Biochemist: The target is a BTB domain-containing protein from Mycena rosella, possibly just one domain of it: MTVTDPFVQGSPFDDISADVILRSSDGIDFRVYRVVLSLASPFFKQMFSLPQPVTEPEVPNITVTESALVLDRALRFWYPGAEPVAGETLDEFRDTLEAVILKYDMQFLIPNAKKHLRKHIDQDPLAVYAIACCHRWKDVALEAAKASLRLPLRHFESAVVRSWII

The starting design is a 67-residue minibinder: SSRYKKLKKKAKQFKKLFGDDEDFDDDDESIDKLVNKVKKILRSNADKLSIEEFLKYYELYLFFLFL

Folding the sequences together gives this model.
């Protein structure tokens, strides 16, 4: 007997009317709507257009590689009715951007993603520069690069700062 | 050392492009001095460069910075 009792993520991902489940790598179910995912993401649109095995008694369940924490932050960045994530760090936001922009191909989010990324320039310009380069956002990369040039050379001797450049 | 030679060559190209505000050829001493020269030239010429040109030379600055 393999009955699982996975936890369901809180509002707005606990809607019993939802027509698909995304299961995180750590076993948390996110109840979401196919049409919302398909409109936001070519990745999900293509996935949902494929023929599915007939598993008639239950809502389809798709296991994703993100942990519940990463998936929650990624969805809350854009999903309708979601509350904003409080206290998200730049490292956490980088993971959010990797999911929504690079993996799920949600290009409509780019202007808002740039706006949020720009908030971190003054505190961490090299980290912002590295993230912008990963996404090929030359405008944000330029802004971050200019900000970094206002800092003394000794500011950049930290090994943590170096990890963002590699 | 092949990375260092490649960067020294690129720094020389950068100096030729923007004139000789600093003397790269007479400064054999340290990477730190070279980094400071590249930084000064980049800051002085930021408004004269396209985004692509600026970022190209900025990557050179970063490579020297973390060499």

Where do they meet?

Structural biologist: The binder's second and third helices cover a mostly helical, hydrophobic target surface, including Tyr129, Leu142, Leu149, Leu153 and Phe156, with positive charges at Lys138, Lys146 and Arg162. Every residue numbered above 67 is the target's. The structures and outcomes are all computed, and none is confirmed by experiment.

Biochemist: Call the best design so far the baseline. What happens in the first trial, with Leu55Ile, Tyr58His, Leu65Ile and Phe66Ala?

Structural biologist: The modelled interface deteriorates sharply, and the binder cannot be placed reliably. In the baseline, Tyr58 on helix 3 lies against target Tyr129, Ala145 and Leu149 and hydrogen-bonds to Ser148, while Phe66 nestles among Leu126, Phe156, Val161, Arg162 and Ile165. Shrinking both probably sacrifices hydrophobic burial.

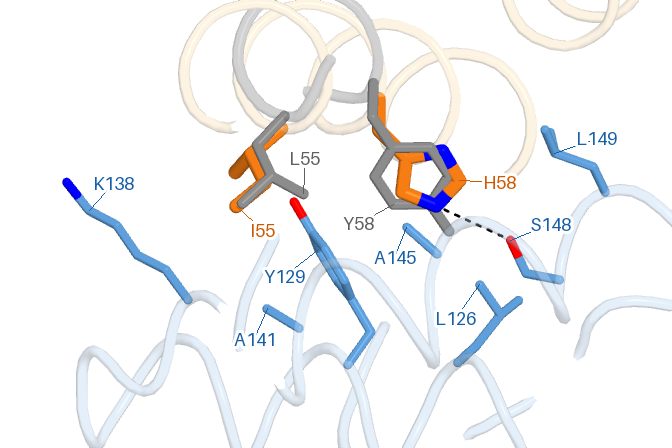
Tyr58His and Leu55Ile near target Tyr129, Lys138 and Ser148, with old side chains gray, new ones orange and target residues blue. Dashes in these pictures mark polar contacts in a single prediction; the discussion ignores those that don't recur across predictions.

Biochemist: What about Asn36Leu, Arg43Trp, Glu52Ala and Tyr58Pro?

Structural biologist: The deterioration is severe, leaving no dependable pose. Proline removes the ring at 58 and may distort helix 3, and alanine cannot keep Glu52's salt bridge to target Lys138.

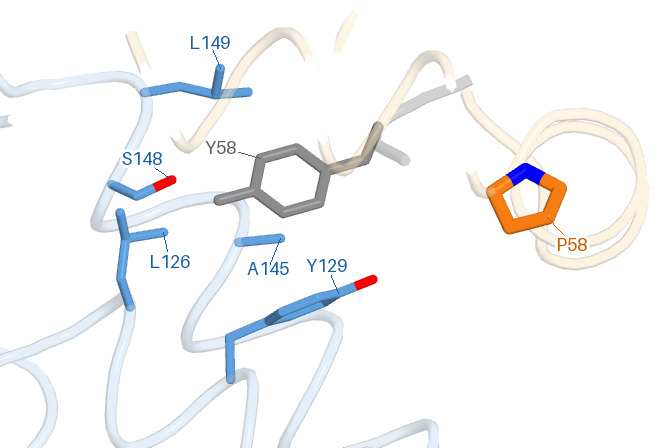
Tyr58Pro laid onto the baseline pose, near target Tyr129 and Ser148.

Biochemist: And Ala46Phe, Phe54Ile, Tyr58Phe and Phe66Trp?

Structural biologist: The modelled interface deteriorates greatly. Phe54, on helix 3, normally rests against target Leu142, Lys146 and Leu149. Losing that ring, or the hydroxyl Tyr58 offers Ser148, could matter, but the new contacts are too uncertain to tell.

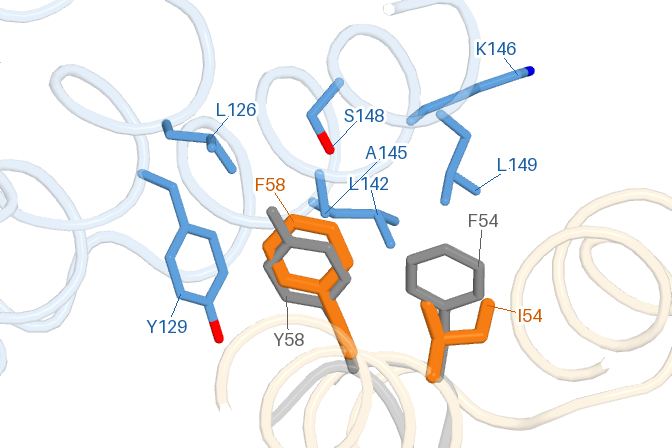
Tyr58Phe and Phe54Ile beside target Leu142, Ser148 and Leu149.

Biochemist: How do Asn36Asp, Lys39Tyr, Leu55Gln and Glu59Lys fare?

Structural biologist: They bring a large deterioration, with no trustworthy placement. Baseline Lys39, on helix 2, hydrogen-bonds to the backbone of target Leu151, and Glu59 to Tyr129. The replacements may disrupt both links.

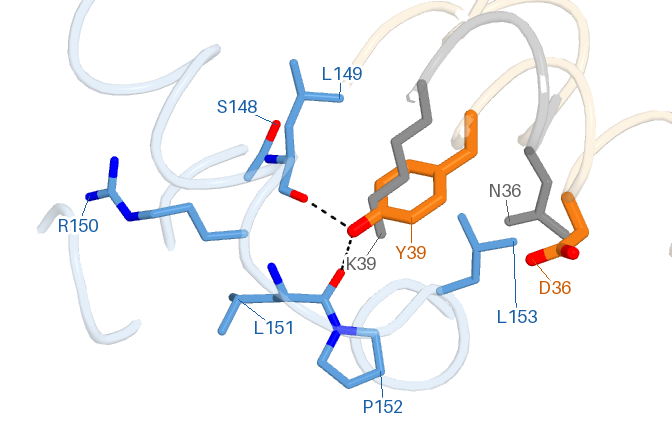
Lys39Tyr and Asn36Asp near target Leu149, Leu151 and Leu153.

Biochemist: What comes of Leu42Gln, Arg43Trp, Ile51Leu and Tyr58Ala?

Structural biologist: The modelled interface deteriorates heavily, and its geometry becomes uncertain. Leu42, Arg43 and Tyr58 gather around target Leu149 in the baseline. A polar glutamine and a tiny alanine would plausibly cover that leucine poorly.

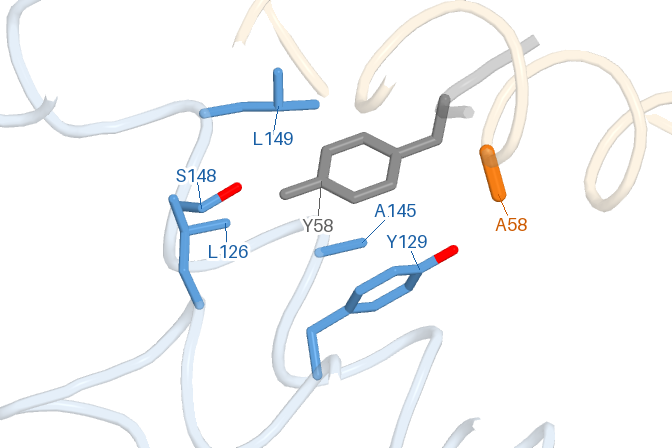
Tyr58Ala overlaid on the baseline pose, beside target Ala145 and Leu149.

Biochemist: And Val35Ala, Asn36Val, Leu42Met and Phe54Val?

Structural biologist: A steep deterioration follows, without a credible pose. Val35 and Asn36 originally touch target Leu153, while Leu42 and Phe54 meet Leu149. Valine may be too short to replace the ring at 54, though its effect isn't isolated.

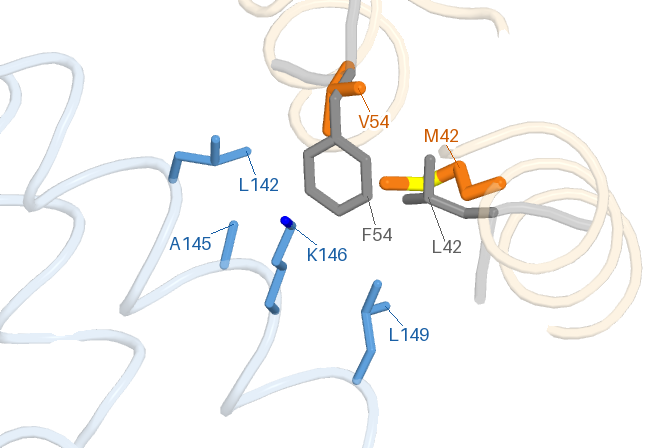
Phe54Val and Leu42Met near target Leu142, Lys146 and Leu149.

Biochemist: What do Arg43Lys, Phe54Tyr, Leu55Gln and Phe66Ile do?

Structural biologist: The modelled interface deteriorates drastically. Ile66 only grazes target Trp164, giving up Phe66's hydrophobic cluster and backbone hydrogen bond to Arg162. Tyr54 loses Leu149, and Gln55 trades packing against Lys138 and Ala141 for a hydrogen bond to Tyr129. Lys43 adds one to Leu149's backbone, but these polar gains apparently cannot repay the lost packing.

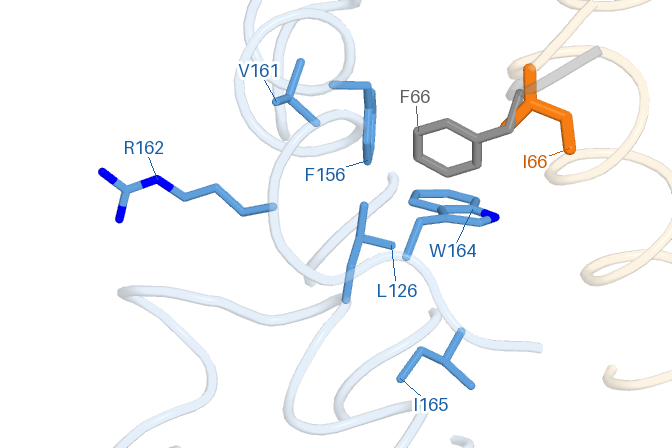
Phe66Ile with target Leu126, Phe156, Arg162 and Trp164.

Biochemist: How about Asn36Asp, Glu52Asp, Leu55Tyr and Tyr58Arg?

Structural biologist: There is a major deterioration, and the binder's position is unresolved. Arginine would put a charge on the largely nonpolar patch under Tyr58, and tyrosine might crowd the spot where Leu55 meets target Ala141.

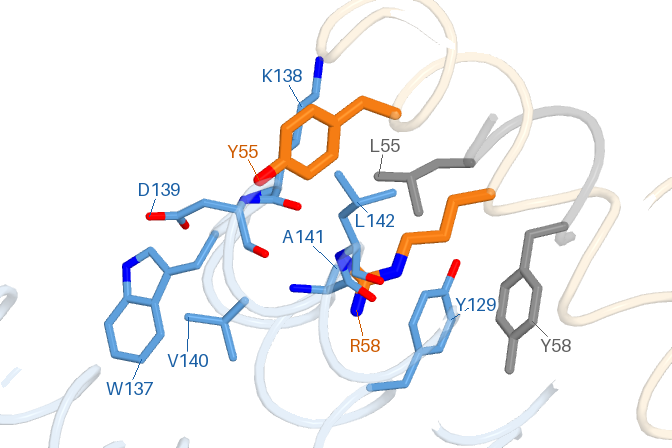
Tyr58Arg and Leu55Tyr laid onto the baseline pose, near target Tyr129, Lys138 and Ala141.

Biochemist: And Leu42Val, Arg43Lys, Tyr58Phe and Glu59Ala?

Structural biologist: The modelled interface deteriorates severely, with no reliable contacts to inspect. The groups that hydrogen-bond from Tyr58 to target Ser148 and from Glu59 to Tyr129 are gone, which may compound a shorter reach from position 42 toward Leu149.

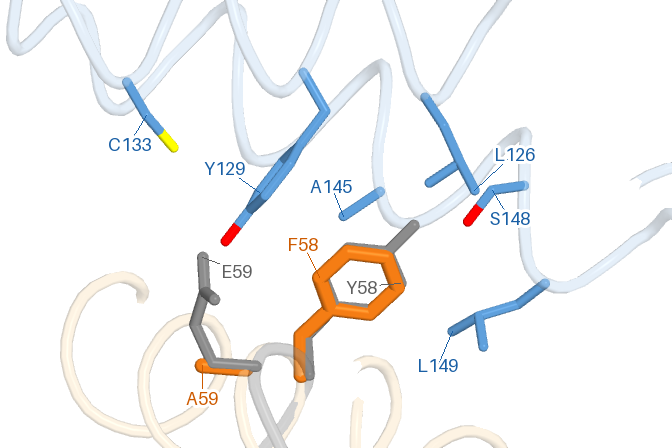
Tyr58Phe and Glu59Ala beside target Tyr129 and Ser148.

Biochemist: What happens with Asp32Glu, Glu52Asp, Glu59Asp and Tyr61Phe?

Structural biologist: The modelled interface holds about level, so the baseline stays. Asp52 keeps the salt bridge to target Lys138, and Asp59 keeps the hydrogen bond to Tyr129 but loses its packing. Phe61 retains Leu149 and swaps Leu153 for Phe156, while Glu32 settles against Leu153. Elsewhere, Asp47 pairs with Lys146 and Leu62 reaches Phe156. New contacts evidently need not bring a net gain.

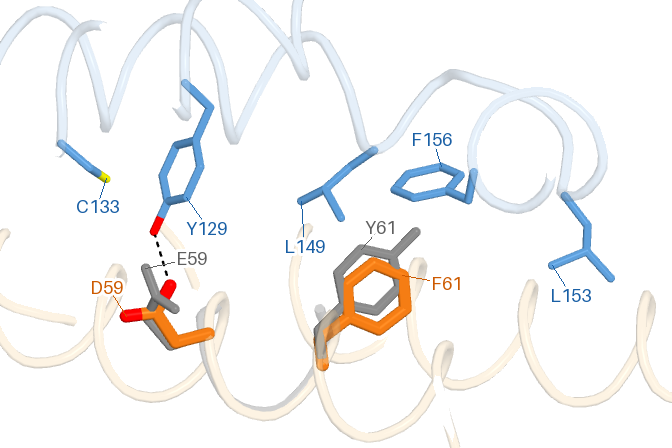
Tyr61Phe and Glu59Asp near target Tyr129, Leu153 and Phe156.

Biochemist: And Leu42Phe, Glu52Lys, Glu59Gln and Leu65Pro?

Structural biologist: The deterioration is large, and no convincing pose emerges. Lys52 would face the like charge of target Lys138. Proline may also disturb the end of helix 3, where Leu65 meets Leu153 and Phe156.

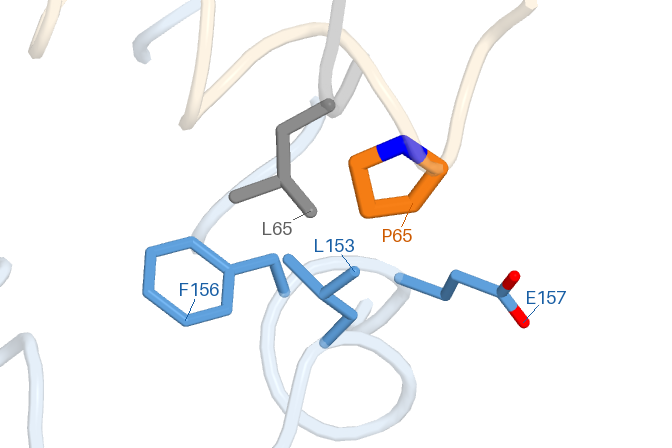
Leu65Pro beside target Leu153 and Phe156.

Biochemist: How do Asp21Glu, Asp32Asn, Val38Leu and Leu65Val fare?

Structural biologist: The modelled interface improves, and all four mutations enter the baseline. Val65 keeps target Phe156 but releases Leu153, and position 32 loses its faint touch on Leu153. Loop position 21 and helix 2 position 38 have no persistent target contact before or after. Glu59's hydrogen bond to Tyr129 also disappears, so the contacts don't explain the gain.

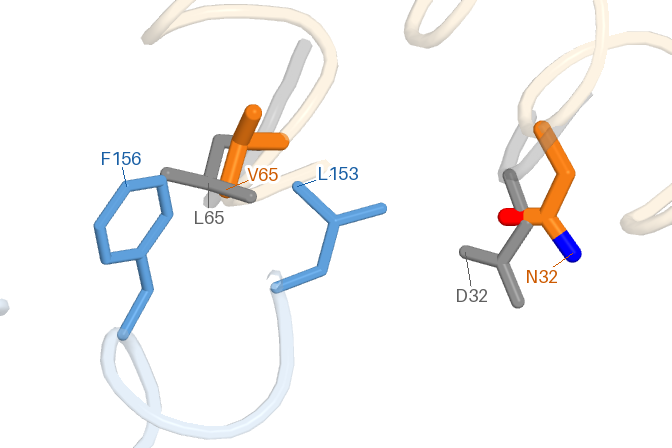
Leu65Val and Asp32Asn with target Leu153 and Phe156.

Biochemist: From that baseline, what about Arg3Tyr, Ala46Met, Phe54Gln and Tyr58Arg?

Structural biologist: The modelled interface deteriorates sharply, leaving the placement in doubt. Phe54 covers target Leu142 and Lys146 in this baseline, with Tyr58 a helical turn away. Exchanging both rings for polar side chains probably strips much of that face's hydrophobic packing.

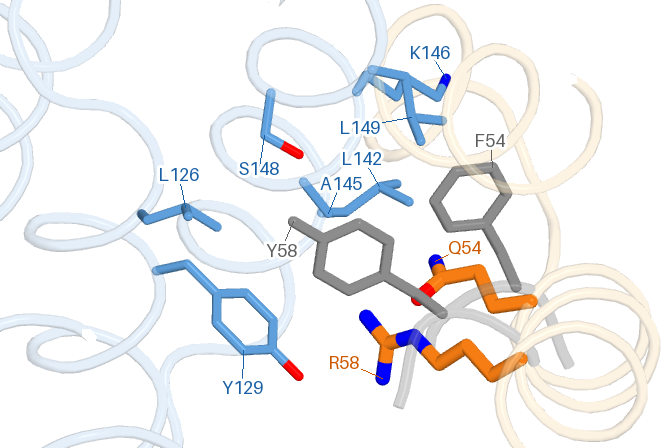
Tyr58Arg and Phe54Gln overlaid on the baseline pose, near target Tyr129, Leu142 and Lys146.

Biochemist: And Asn36Phe, Leu42Gln, Arg43Glu and Glu52Ala?

Structural biologist: They cause a severe deterioration, with no clear pose even though helix 3 keeps its rings. The likely costs are the packing of Leu42 and Arg43 against target Leu149 and the salt bridge to Lys138.

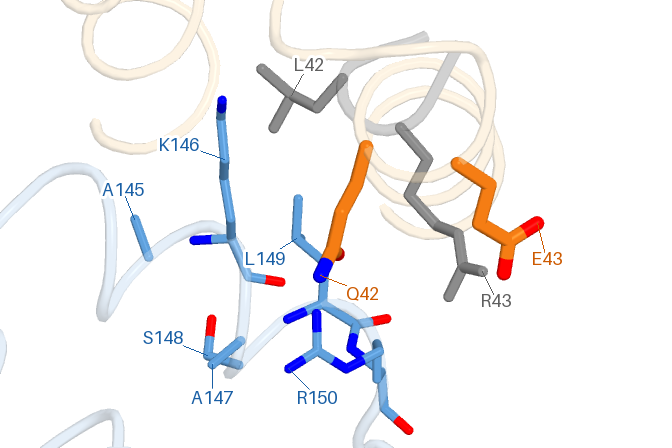
Leu42Gln and Arg43Glu laid onto the baseline pose, near target Lys146 and Leu149.

Biochemist: What follows from Lys39Asp, Arg43Asn, Tyr58Ile and Tyr61Trp?

Structural biologist: The modelled interface deteriorates greatly, and the new arrangement is uncertain. Aspartate cannot donate Lys39's hydrogen bond to the target backbone, nor can isoleucine supply Tyr58's to Ser148. Tryptophan may also be too bulky where Tyr61 meets Leu149 and Phe156.

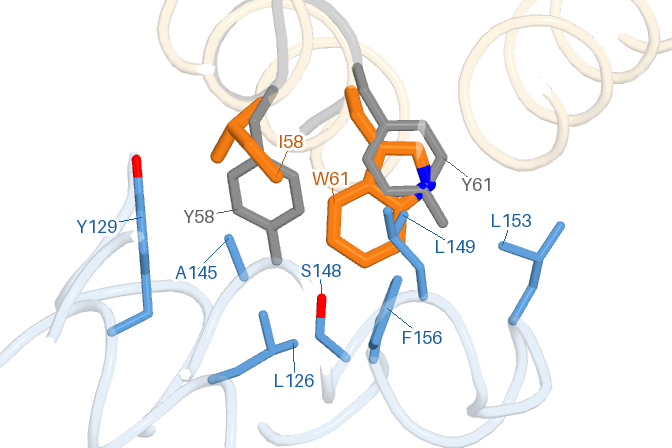
Tyr58Ile and Tyr61Trp overlaid on the baseline pose, beside target Ser148, Leu149 and Phe156.

Biochemist: And Asn36Glu, Leu42Val, Glu52Leu and Tyr58Arg?

Structural biologist: The result is a steep deterioration, without a dependable placement. Leucine removes the charge that pairs Glu52 with target Lys138, while Val42 and Arg58 probably fit around Leu149 less well than leucine and tyrosine.

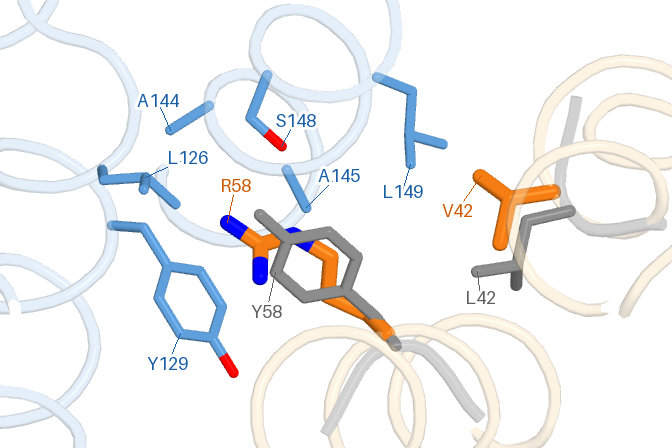
Tyr58Arg and Leu42Val laid onto the baseline pose, near target Ala145, Ser148 and Leu149.

Biochemist: What about Asp27Ser, Val35Ala, Lys40Asn and Leu67Val?

Structural biologist: With these the modelled interface improves, and all are carried forward. Ala35 touches target Leu153 just as valine does. Loop positions 27 and 67 and helix 2 position 40 make no lasting target contact in either design, so the cause is unclear. Val35Ala also appears in an earlier set that fares badly, which shows how little a group's outcome says about one member.

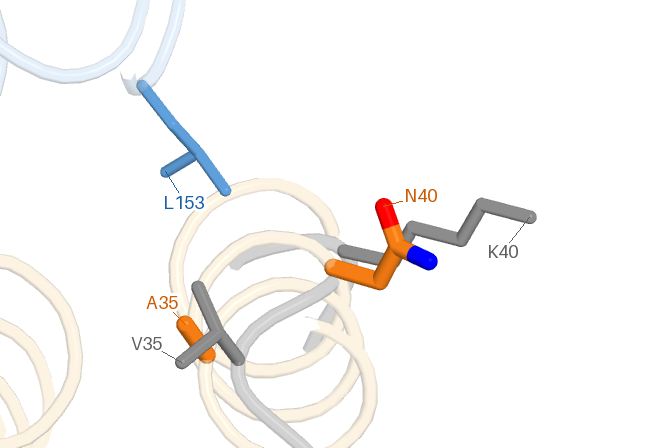
Val35Ala and Lys40Asn with target Leu153.

Biochemist: And Ile51Glu, Leu55Phe, Tyr58His and Leu62Ile?

Structural biologist: The modelled interface deteriorates heavily. His58 preserves the hydrogen bond to target Ser148 but no longer reaches Leu149. Glu51 keeps Leu142 and loses Lys138, and Glu52's salt bridge breaks. Phe55 leaves Lys138 while adding Tyr129 and Leu142, Ile62 adds Leu126, and Glu59 regains its hydrogen bond to Tyr129. Those gains seem insufficient to offset the losses at Leu149 and Lys138.

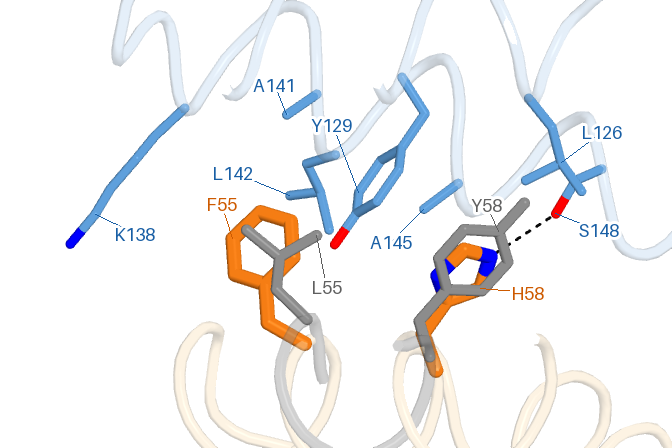
Tyr58His and Leu55Phe near target Tyr129, Lys138, Leu142 and Ser148.

Biochemist: Which design is best overall?

Structural biologist: The one combining Asp21Glu, Asp32Asn, Val38Leu and Leu65Val with Asp27Ser, Val35Ala, Lys40Asn and Leu67Val: SSRYKKLKKKAKQFKKLFGDEEDFDDSDESINKLANKLKNILRSNADKLSIEEFLKYYELYLFFVFV

Its modelled interface improves greatly on the starting one and is predicted with confidence.

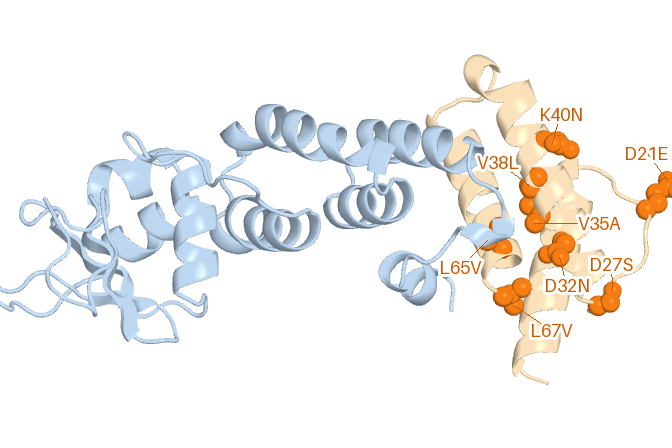
The whole final complex, with the target pale blue, the binder pale orange and side chains that differ from the start as orange spheres.

Biochemist: So what does this target want from a binder?

Structural biologist: The predictions favor an aromatic face on helix 3: Phe54 against target Leu142 and Lys146, Tyr58 reaching both Leu149 and Ser148, and Phe66 in the cluster around Phe156. Position 61 appears to accept tyrosine or phenylalanine. Aliphatic side chains at 42, 51, 55 and 62 complete the packing, while smaller ones suffice at 35 and 65. The favored designs also keep Lys39 bonding to the target backbone, Arg43 lying against Leu149, and an acid at 52 facing Lys138.

Because the mutations come in groups, each preference is an inference. Still, the predictions argue against proline in helix 3, polar replacements in the hydrophobic face, removing the acid at 52, and replacing the rings at 54, 58 or 66. They favor keeping that core and varying the rim and positions away from the target.